The target is a CENP-V/GFA domain-containing protein from Burkholderiales.

Target sequence: MPRSHKFRKSSKLQMNQRASSYKGACLCGQVEFELAGEPLTFYVCHCTVCQRRTGGAALPVMLVPRTHLHILSGEAPLVEFQVNEKHRRRSRICPRCETRLWAEPLDKPNISILRPGNLYDQRSFEPVAHVYTRSKQSWFLIPDSVAQFETYPADPKMLITLWQQGRRSGAGD

Starting minibinder: QPYTPVDREYLRAADELQRQADELRRQGLGNRDRAIVQLEYRITLIYFELDDRRNPGAAQSEGSVYQ

A model of the two together, with the target as the first chain:
């Protein structure tokens, strides 16, 4: 028989492993959602506001297009909070288990801000930067290879461009 | 805060890119297709530039909506 069906798999395998969407849920499972596309960026913020809001060391921040997050089942109402004098934030929160899923800022209608720990395959994403490292907990270690900013990049678009550059070179695309 | 004429140029540019992405979707492309991913990236950069024009320094402050 001819051997016409033999093909290289390495590059095709990476392309085939990029799902048409990424799935996630709240802790109790009543909310199931999808991210129907790629994130715009992923970084970690160590500012004291993020530490206080979470009660944790830092906040993983994943920016995504607003149109790519869909609730597939369950109920996650929008809850509003006053973050500081100039910023209000709306978040989708599971009313049963209090899992915070994502924010939908009013003044940034093109994006939502996803908590990436709610994705089933959260380990397939690595942050491109850490910001506000001036208030980072001393026991939190950041690899030397990851970009760090004492406060924030002077050009905020750098977080977007770093992500785009890393996805092109790191993913073999 | 009202949009200036320059701000409206940014909005028109973003709207044009959105129309291009919507047309590609009508032709059968999905959100993972390179052309749509690139259009959405360009739209996002326009909005970041517009926000920086309208609110200089706000993105860098603690508690910003980007955090």

All structures and changes in binding described here were predicted by a computational model, and none was measured.

## Design 1: position 66

Y66→K, in the binder's C-terminal loop, was expected to leave affinity about unchanged, and the starting design stayed. The tyrosine had rested against target K108 and made a backbone hydrogen bond to target Y43. In a shifted pose, the lysine's backbone bonded to target N84 instead, and new contacts elsewhere may have offset the losses.

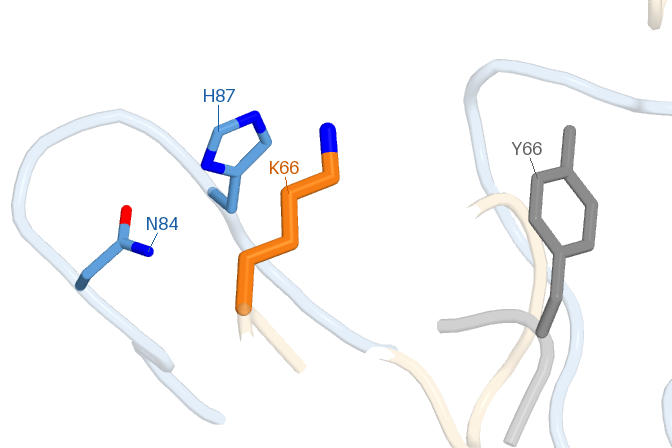
Y66→K near target N84 and H87, with the old binder overlaid on the new pose, the old side chain gray, the new one orange and target residues blue. Each close-up shows one of several predicted models, with close polar atoms joined by dashes; only those that persist from model to model count as bonds in the text.

## Design 2: position 59

A59→S made no appreciable difference to predicted binding and was not kept. The loop alanine had sat against target P156, while the similarly small serine only grazed P156 and Y152.

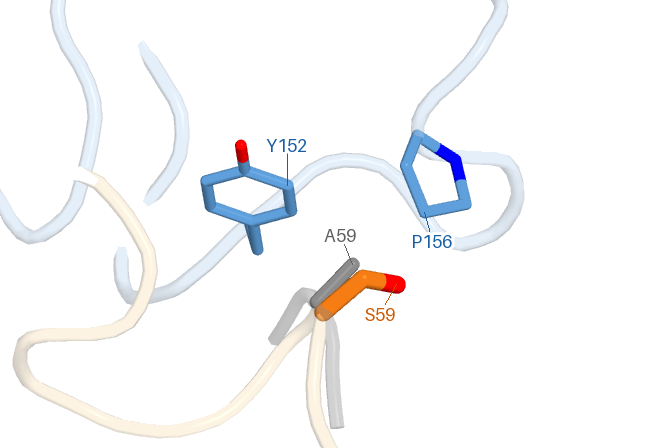
A59→S beside target Y152 and P156.

## Design 3: positions 25, 32 and 59

With R25→L, R32→L and A59→G, the binder was far less likely to bind, by the model, which could not place it reliably. Binder R32, in the loop between the helices, had formed a salt bridge with target E38 and hydrogen-bonded to the target's A19 backbone. A leucine side chain can do neither, making this a plausible cause, though the substitutions were not separated.

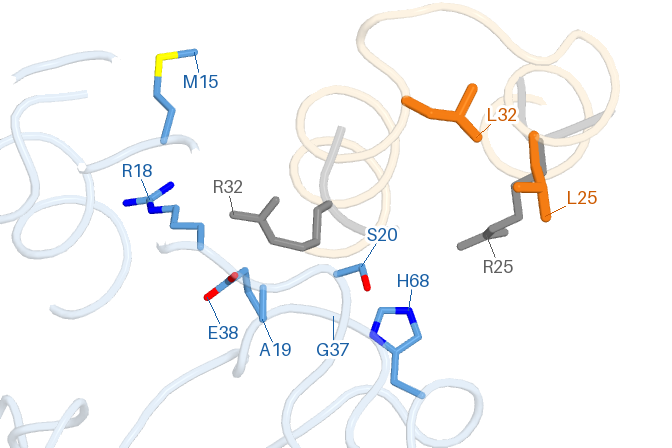
R32→L and R25→L laid onto the earlier pose, near target R18, A19, E38 and H68.

## Design 4: positions 32, 34 and 62

R32→L, R34→K and E62→R together were expected to reduce affinity and were dropped. L32 found no steady partner, and K34 remained peripheral. Binder E62 had paired with target R134 and hydrogen-bonded to T48, whereas the arginine lay against target Y152 and P156 in a shifted pose. Losing the salt bridges at both 32 and 62 may explain the decline.

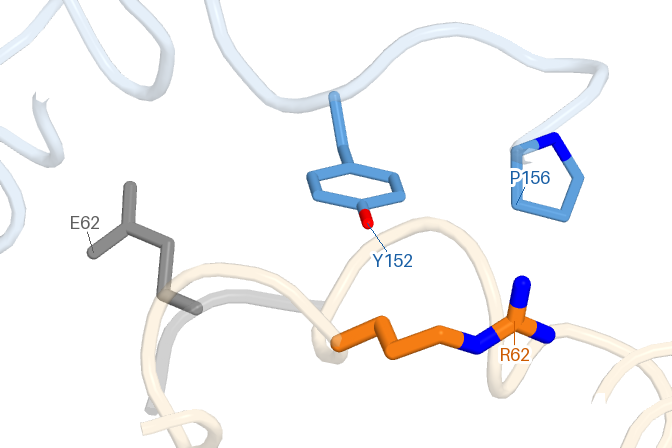
E62→R near target Y152 and P156, with the old binder overlaid on the new pose.

## Design 5: position 38

Predicted affinity held steady with Q38→L, which was not retained. Both side chains only brushed target Q164, suggesting that this spot on the second helix contributed little.

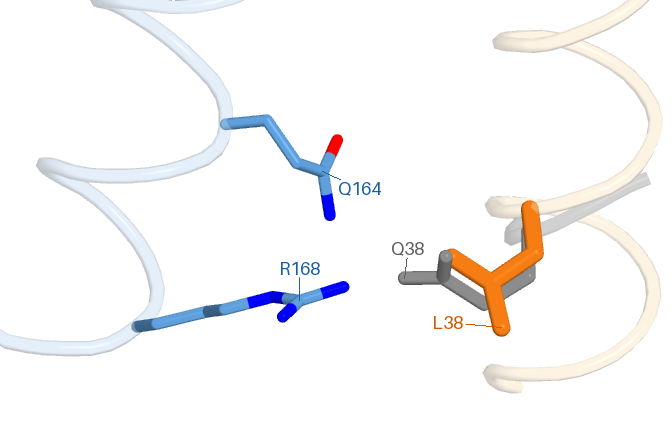
Q38→L near target Q164 and R168.

## Design 6: position 47

Y47→F was expected to enhance affinity greatly and gave the best design so far. Both rings, on the second helix, leaned against target N110. Elsewhere, binder R32 settled against target E38 and binder E40 against target H68. Removing the hydroxyl may have eased burial of the ring, but the contacts do not explain so large a gain.

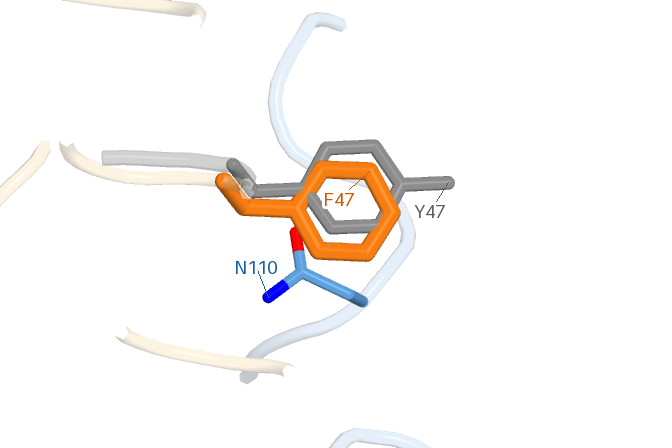
Y47→F beside target N110.

## Design 7: positions 31, 35 and 47

Adding N31→D and A35→E while reversing the previous substitution with F47→Y made binding more likely, by the model, and this became the best design so far. The pose shifted. Binder N31 had bonded to the target's A36 backbone, while D31 only skirted target T67 and H70. E35 reached target M15, which the alanine had not, and Y47 still met target N110. Binder R32 left target E38 for R18. No single substitution could be credited.

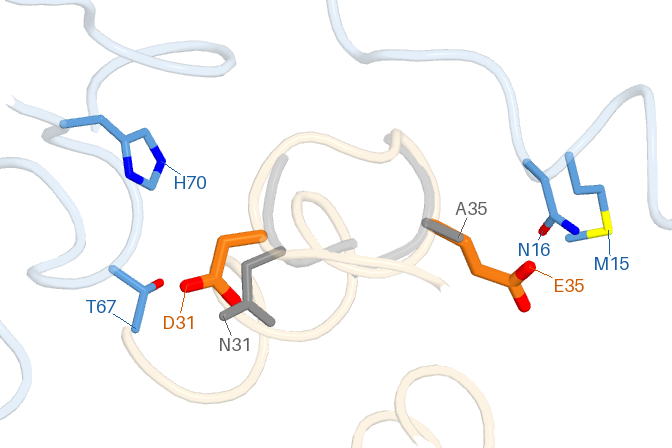
N31→D and A35→E near target M15, N16, T67 and H70, with the old binder overlaid on the new pose.

## Design 8: positions 35, 37 and 62

E35→A, V37→A and E62→P were expected to enhance affinity further, and all were carried into the best design so far. A35 gave up the contact with target M15. A37 lost the valine's side-chain packing but kept its backbone bond to target H68. P62 stayed against target C47 and Y132 without the glutamate's polar bonds.

Meanwhile, binder D33 gained a salt bridge to target R18, and binder T44 a hydrogen bond to the target's N110 backbone. The smaller alanine may have let the helix seat better and the proline may have stiffened the tail, but neither was tested alone.

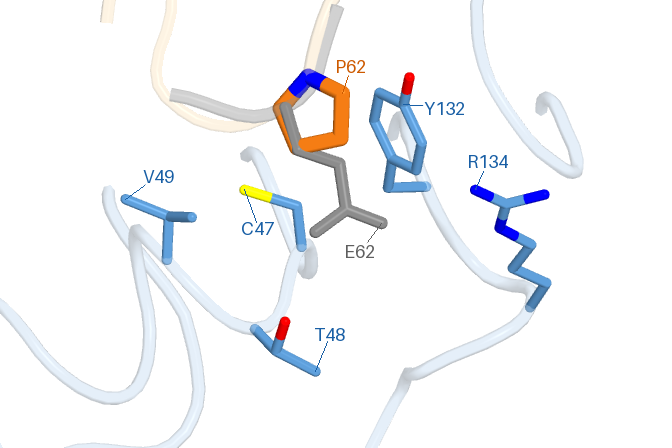
E62→P among target C47, T48, V49, Y132 and R134.

## Design 9: positions 34, 40 and 48

The combination of R34→W, E40→V and F48→Y, all on the second helix, was expected to reduce affinity and was set aside. W34 kept a backbone bond to target Q17 but lost the arginine's side-chain bond. Position 40 moved from target T67 to H68. Y48 added target I111 to its contacts with P156 and I160, although its hydroxyl may have suited these nonpolar neighbours poorly.

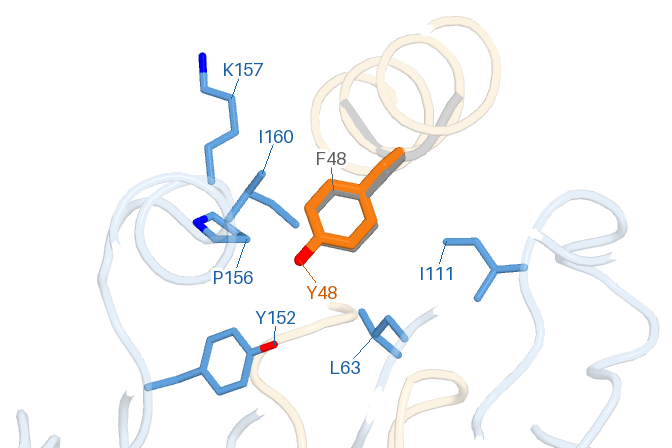
F48→Y among target L63, I111, P156 and I160.

## Design 10: positions 31, 37 and 66

D31→N, A37→V and Y66→L left the binder much less likely to bind, by the model, and were not kept. The pose shifted, with N31 regaining its bonds to target A36 and H68 and V37 losing steady contact. Binder Y66 had lain against target L63, K108 and I111, but the leucine moved toward target V49, R53 and R89. Binder R32 also lost its salt bridge to target E34 and returned to E38, so the earlier arrangement was partly restored.

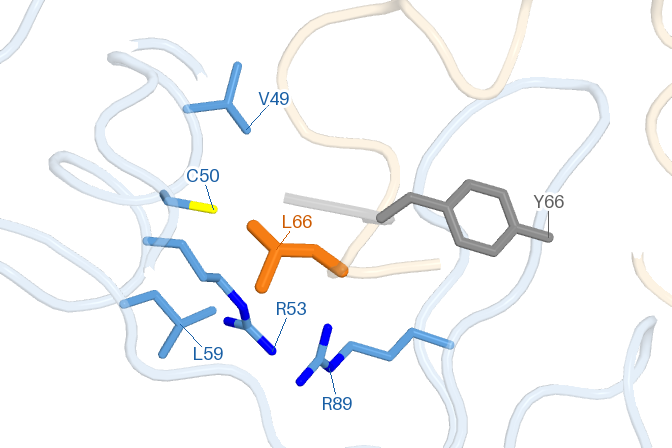
Y66→L near target V49, C50, R53, L59 and R89, with the old binder overlaid on the new pose.

## Design 11: positions 27, 33 and 67

A reduction in affinity was expected from Q27→M, D33→N and Q67→D, so none was retained. M27 gained contact with target M15, but neutral N33 exchanged the salt bridge to target R18 for a bond to the M15 backbone. The terminal Q67 had bonded to target Y43 and R115 and nestled against C45, C50 and V61, whereas the shorter aspartate kept only C50. Either loss could have mattered.

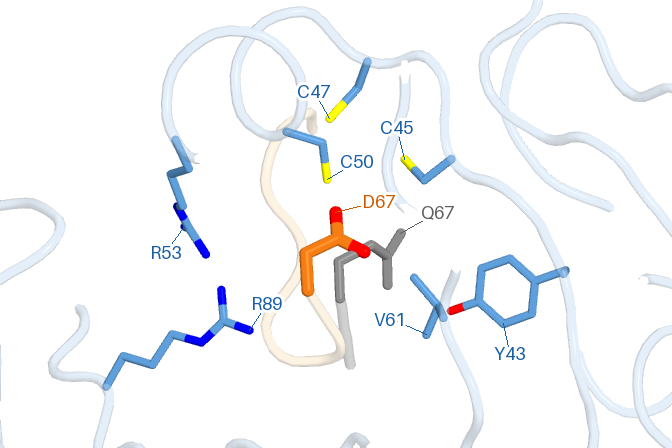
Q67→D near target Y43, C45, C50 and V61.

## Design 12: positions 27, 31 and 49

Q27→L, D31→S and E49→P were expected to reduce affinity sharply and were discarded. L27 had no stable partner, and S31 only grazed target H70, where the aspartate had rested. P49 still touched target K157, but proline lacks a backbone amide hydrogen and may have distorted the second helix.

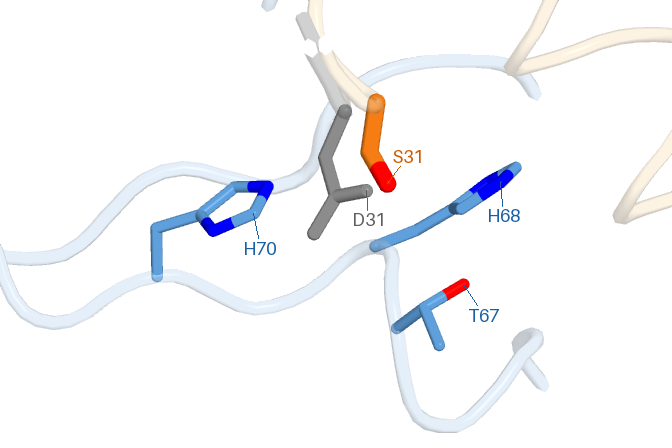
D31→S near target T67, H68 and H70.

## Design 13: positions 32, 37 and 60

By the model, R32→Q, A37→S and Q60→L made binding less likely, and they went no further. Q32 kept the backbone bond to target A19 but lost the salt bridge to target E34. L60 lost the glutamine's bond to the target's A154 backbone and its contact with P156. New hydrogen bonds from S37 to target A36 and H68 apparently did not compensate.

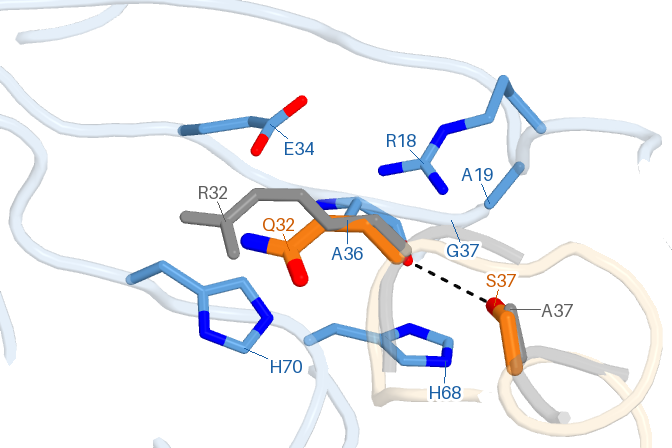
R32→Q and A37→S near target A19, E34, A36, H68 and H70.

## Design 14: positions 24, 59 and 62

L24→M, A59→L and P62→V were expected to reduce affinity substantially and were not adopted. M24 lost the leucine's contact with target M15, and V62 scarcely reached target Y132, against which the proline had sat. The bulkier L59 occupied target Y152 and P156 while binder Q60 lost its contacts there, suggesting that the leucine crowded out its neighbour.

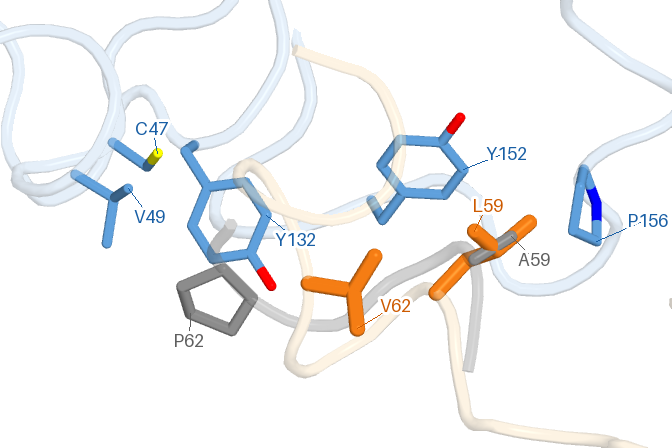
P62→V and A59→L near target C47, Y132, Y152 and P156.

## Design 15: position 33

D33→E alone made the binder far less likely to bind, by the model, so the aspartate stayed. The salt bridge to target R18 disappeared, binder D31 left target H70, and binder R32 lost its bonds to target A19 and E34. Since the charge was unchanged, the extra methylene probably upset the geometry of the loop.

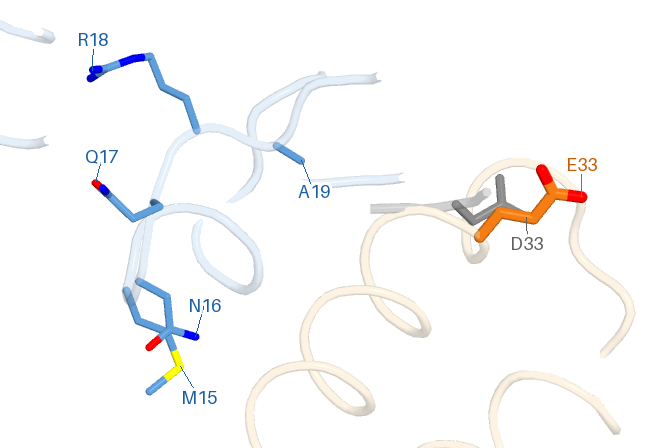
D33→E beside the target stretch from M15 to A19.

## Design 16: position 49

E49→K was expected to reduce affinity and was left behind. Both side chains lay against target K157, so replacing a complementary charge with a like one probably introduced repulsion.

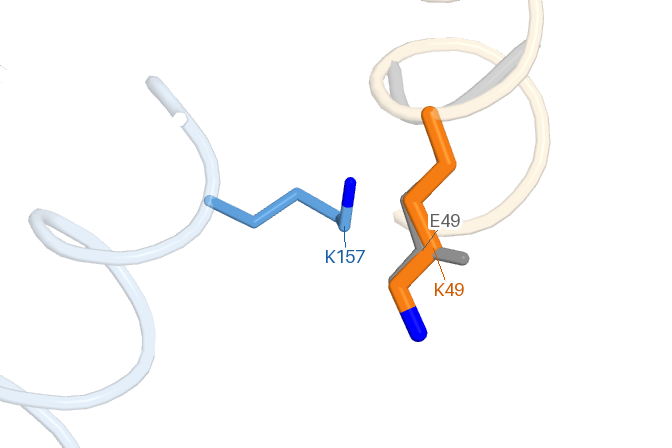
E49→K beside target K157.

## Design 17: position 45

Predicted affinity was essentially unchanged by L45→R, and the leucine was kept. It had touched target L40 and I160. The arginine retained I160 and hydrogen-bonded to target Q164, perhaps balancing the lost nonpolar contact.

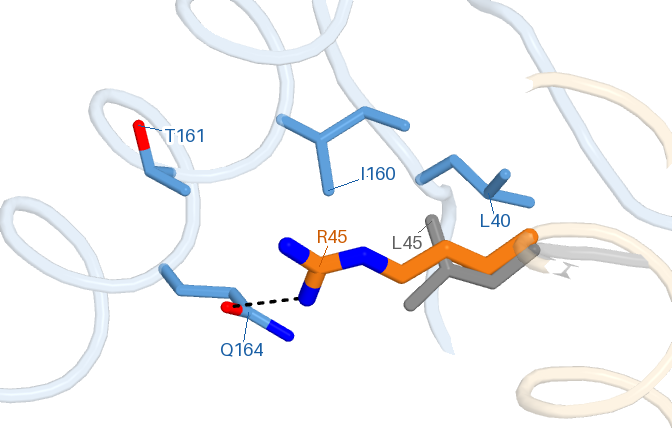
L45→R near target L40, I160, T161 and Q164.

## The final design

The best overall was design 8, which differed from the start by N31→D, V37→A and E62→P. Its interface was predicted confidently, and it was expected to bind far better than the starting design.

Final sequence: QPYTPVDREYLRAADELQRQADELRRQGLGDRDRAIAQLEYRITLIYFELDDRRNPGAAQSPGSVYQ

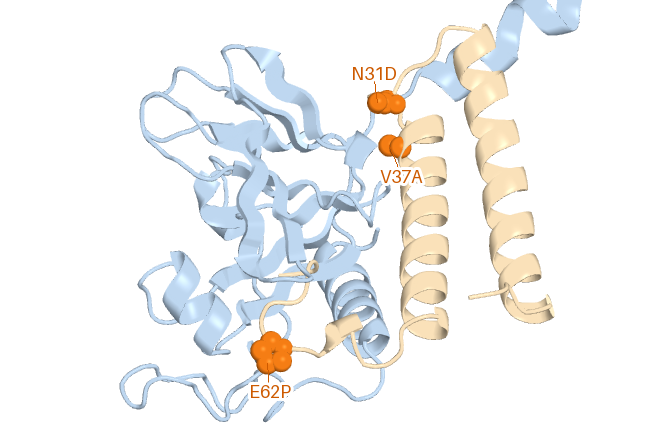
The final complex, with the target pale blue, the binder pale orange and side chains that differ from the start shown as orange spheres.

## What the predictions favor

In the binder's connecting loop, the predictions favored a short acid at 33 for target R18, with even glutamate poorly tolerated. They also favored D31 against target H70, R32 paired with target E34 and R34 bonded to target Q17, though these were only changed in combinations.

Along the second helix, the preferred design had a small A37 by target H68, with Y41, T44 and F48 covering a largely nonpolar target surface of L40, P65, I111, P156 and I160. Acids at 49 and 51 faced target K157 and K108. Position 45 accepted leucine or arginine, and 47 carried an aromatic ring against target N110. Phenylalanine there improved predicted binding in the starting design but was not tried in the final one.

In the tail, the model favored a small residue at 59, Q60 bonded to the target's A154 backbone, P62 against target C47 and Y132, Y66 by target L63 and I111, and Q67 reaching target Y43. The predictions argued most directly against lengthening D33 or placing lysine at 49, and more tentatively against removing the charge at 32, putting proline within the second helix or adding bulk at 59.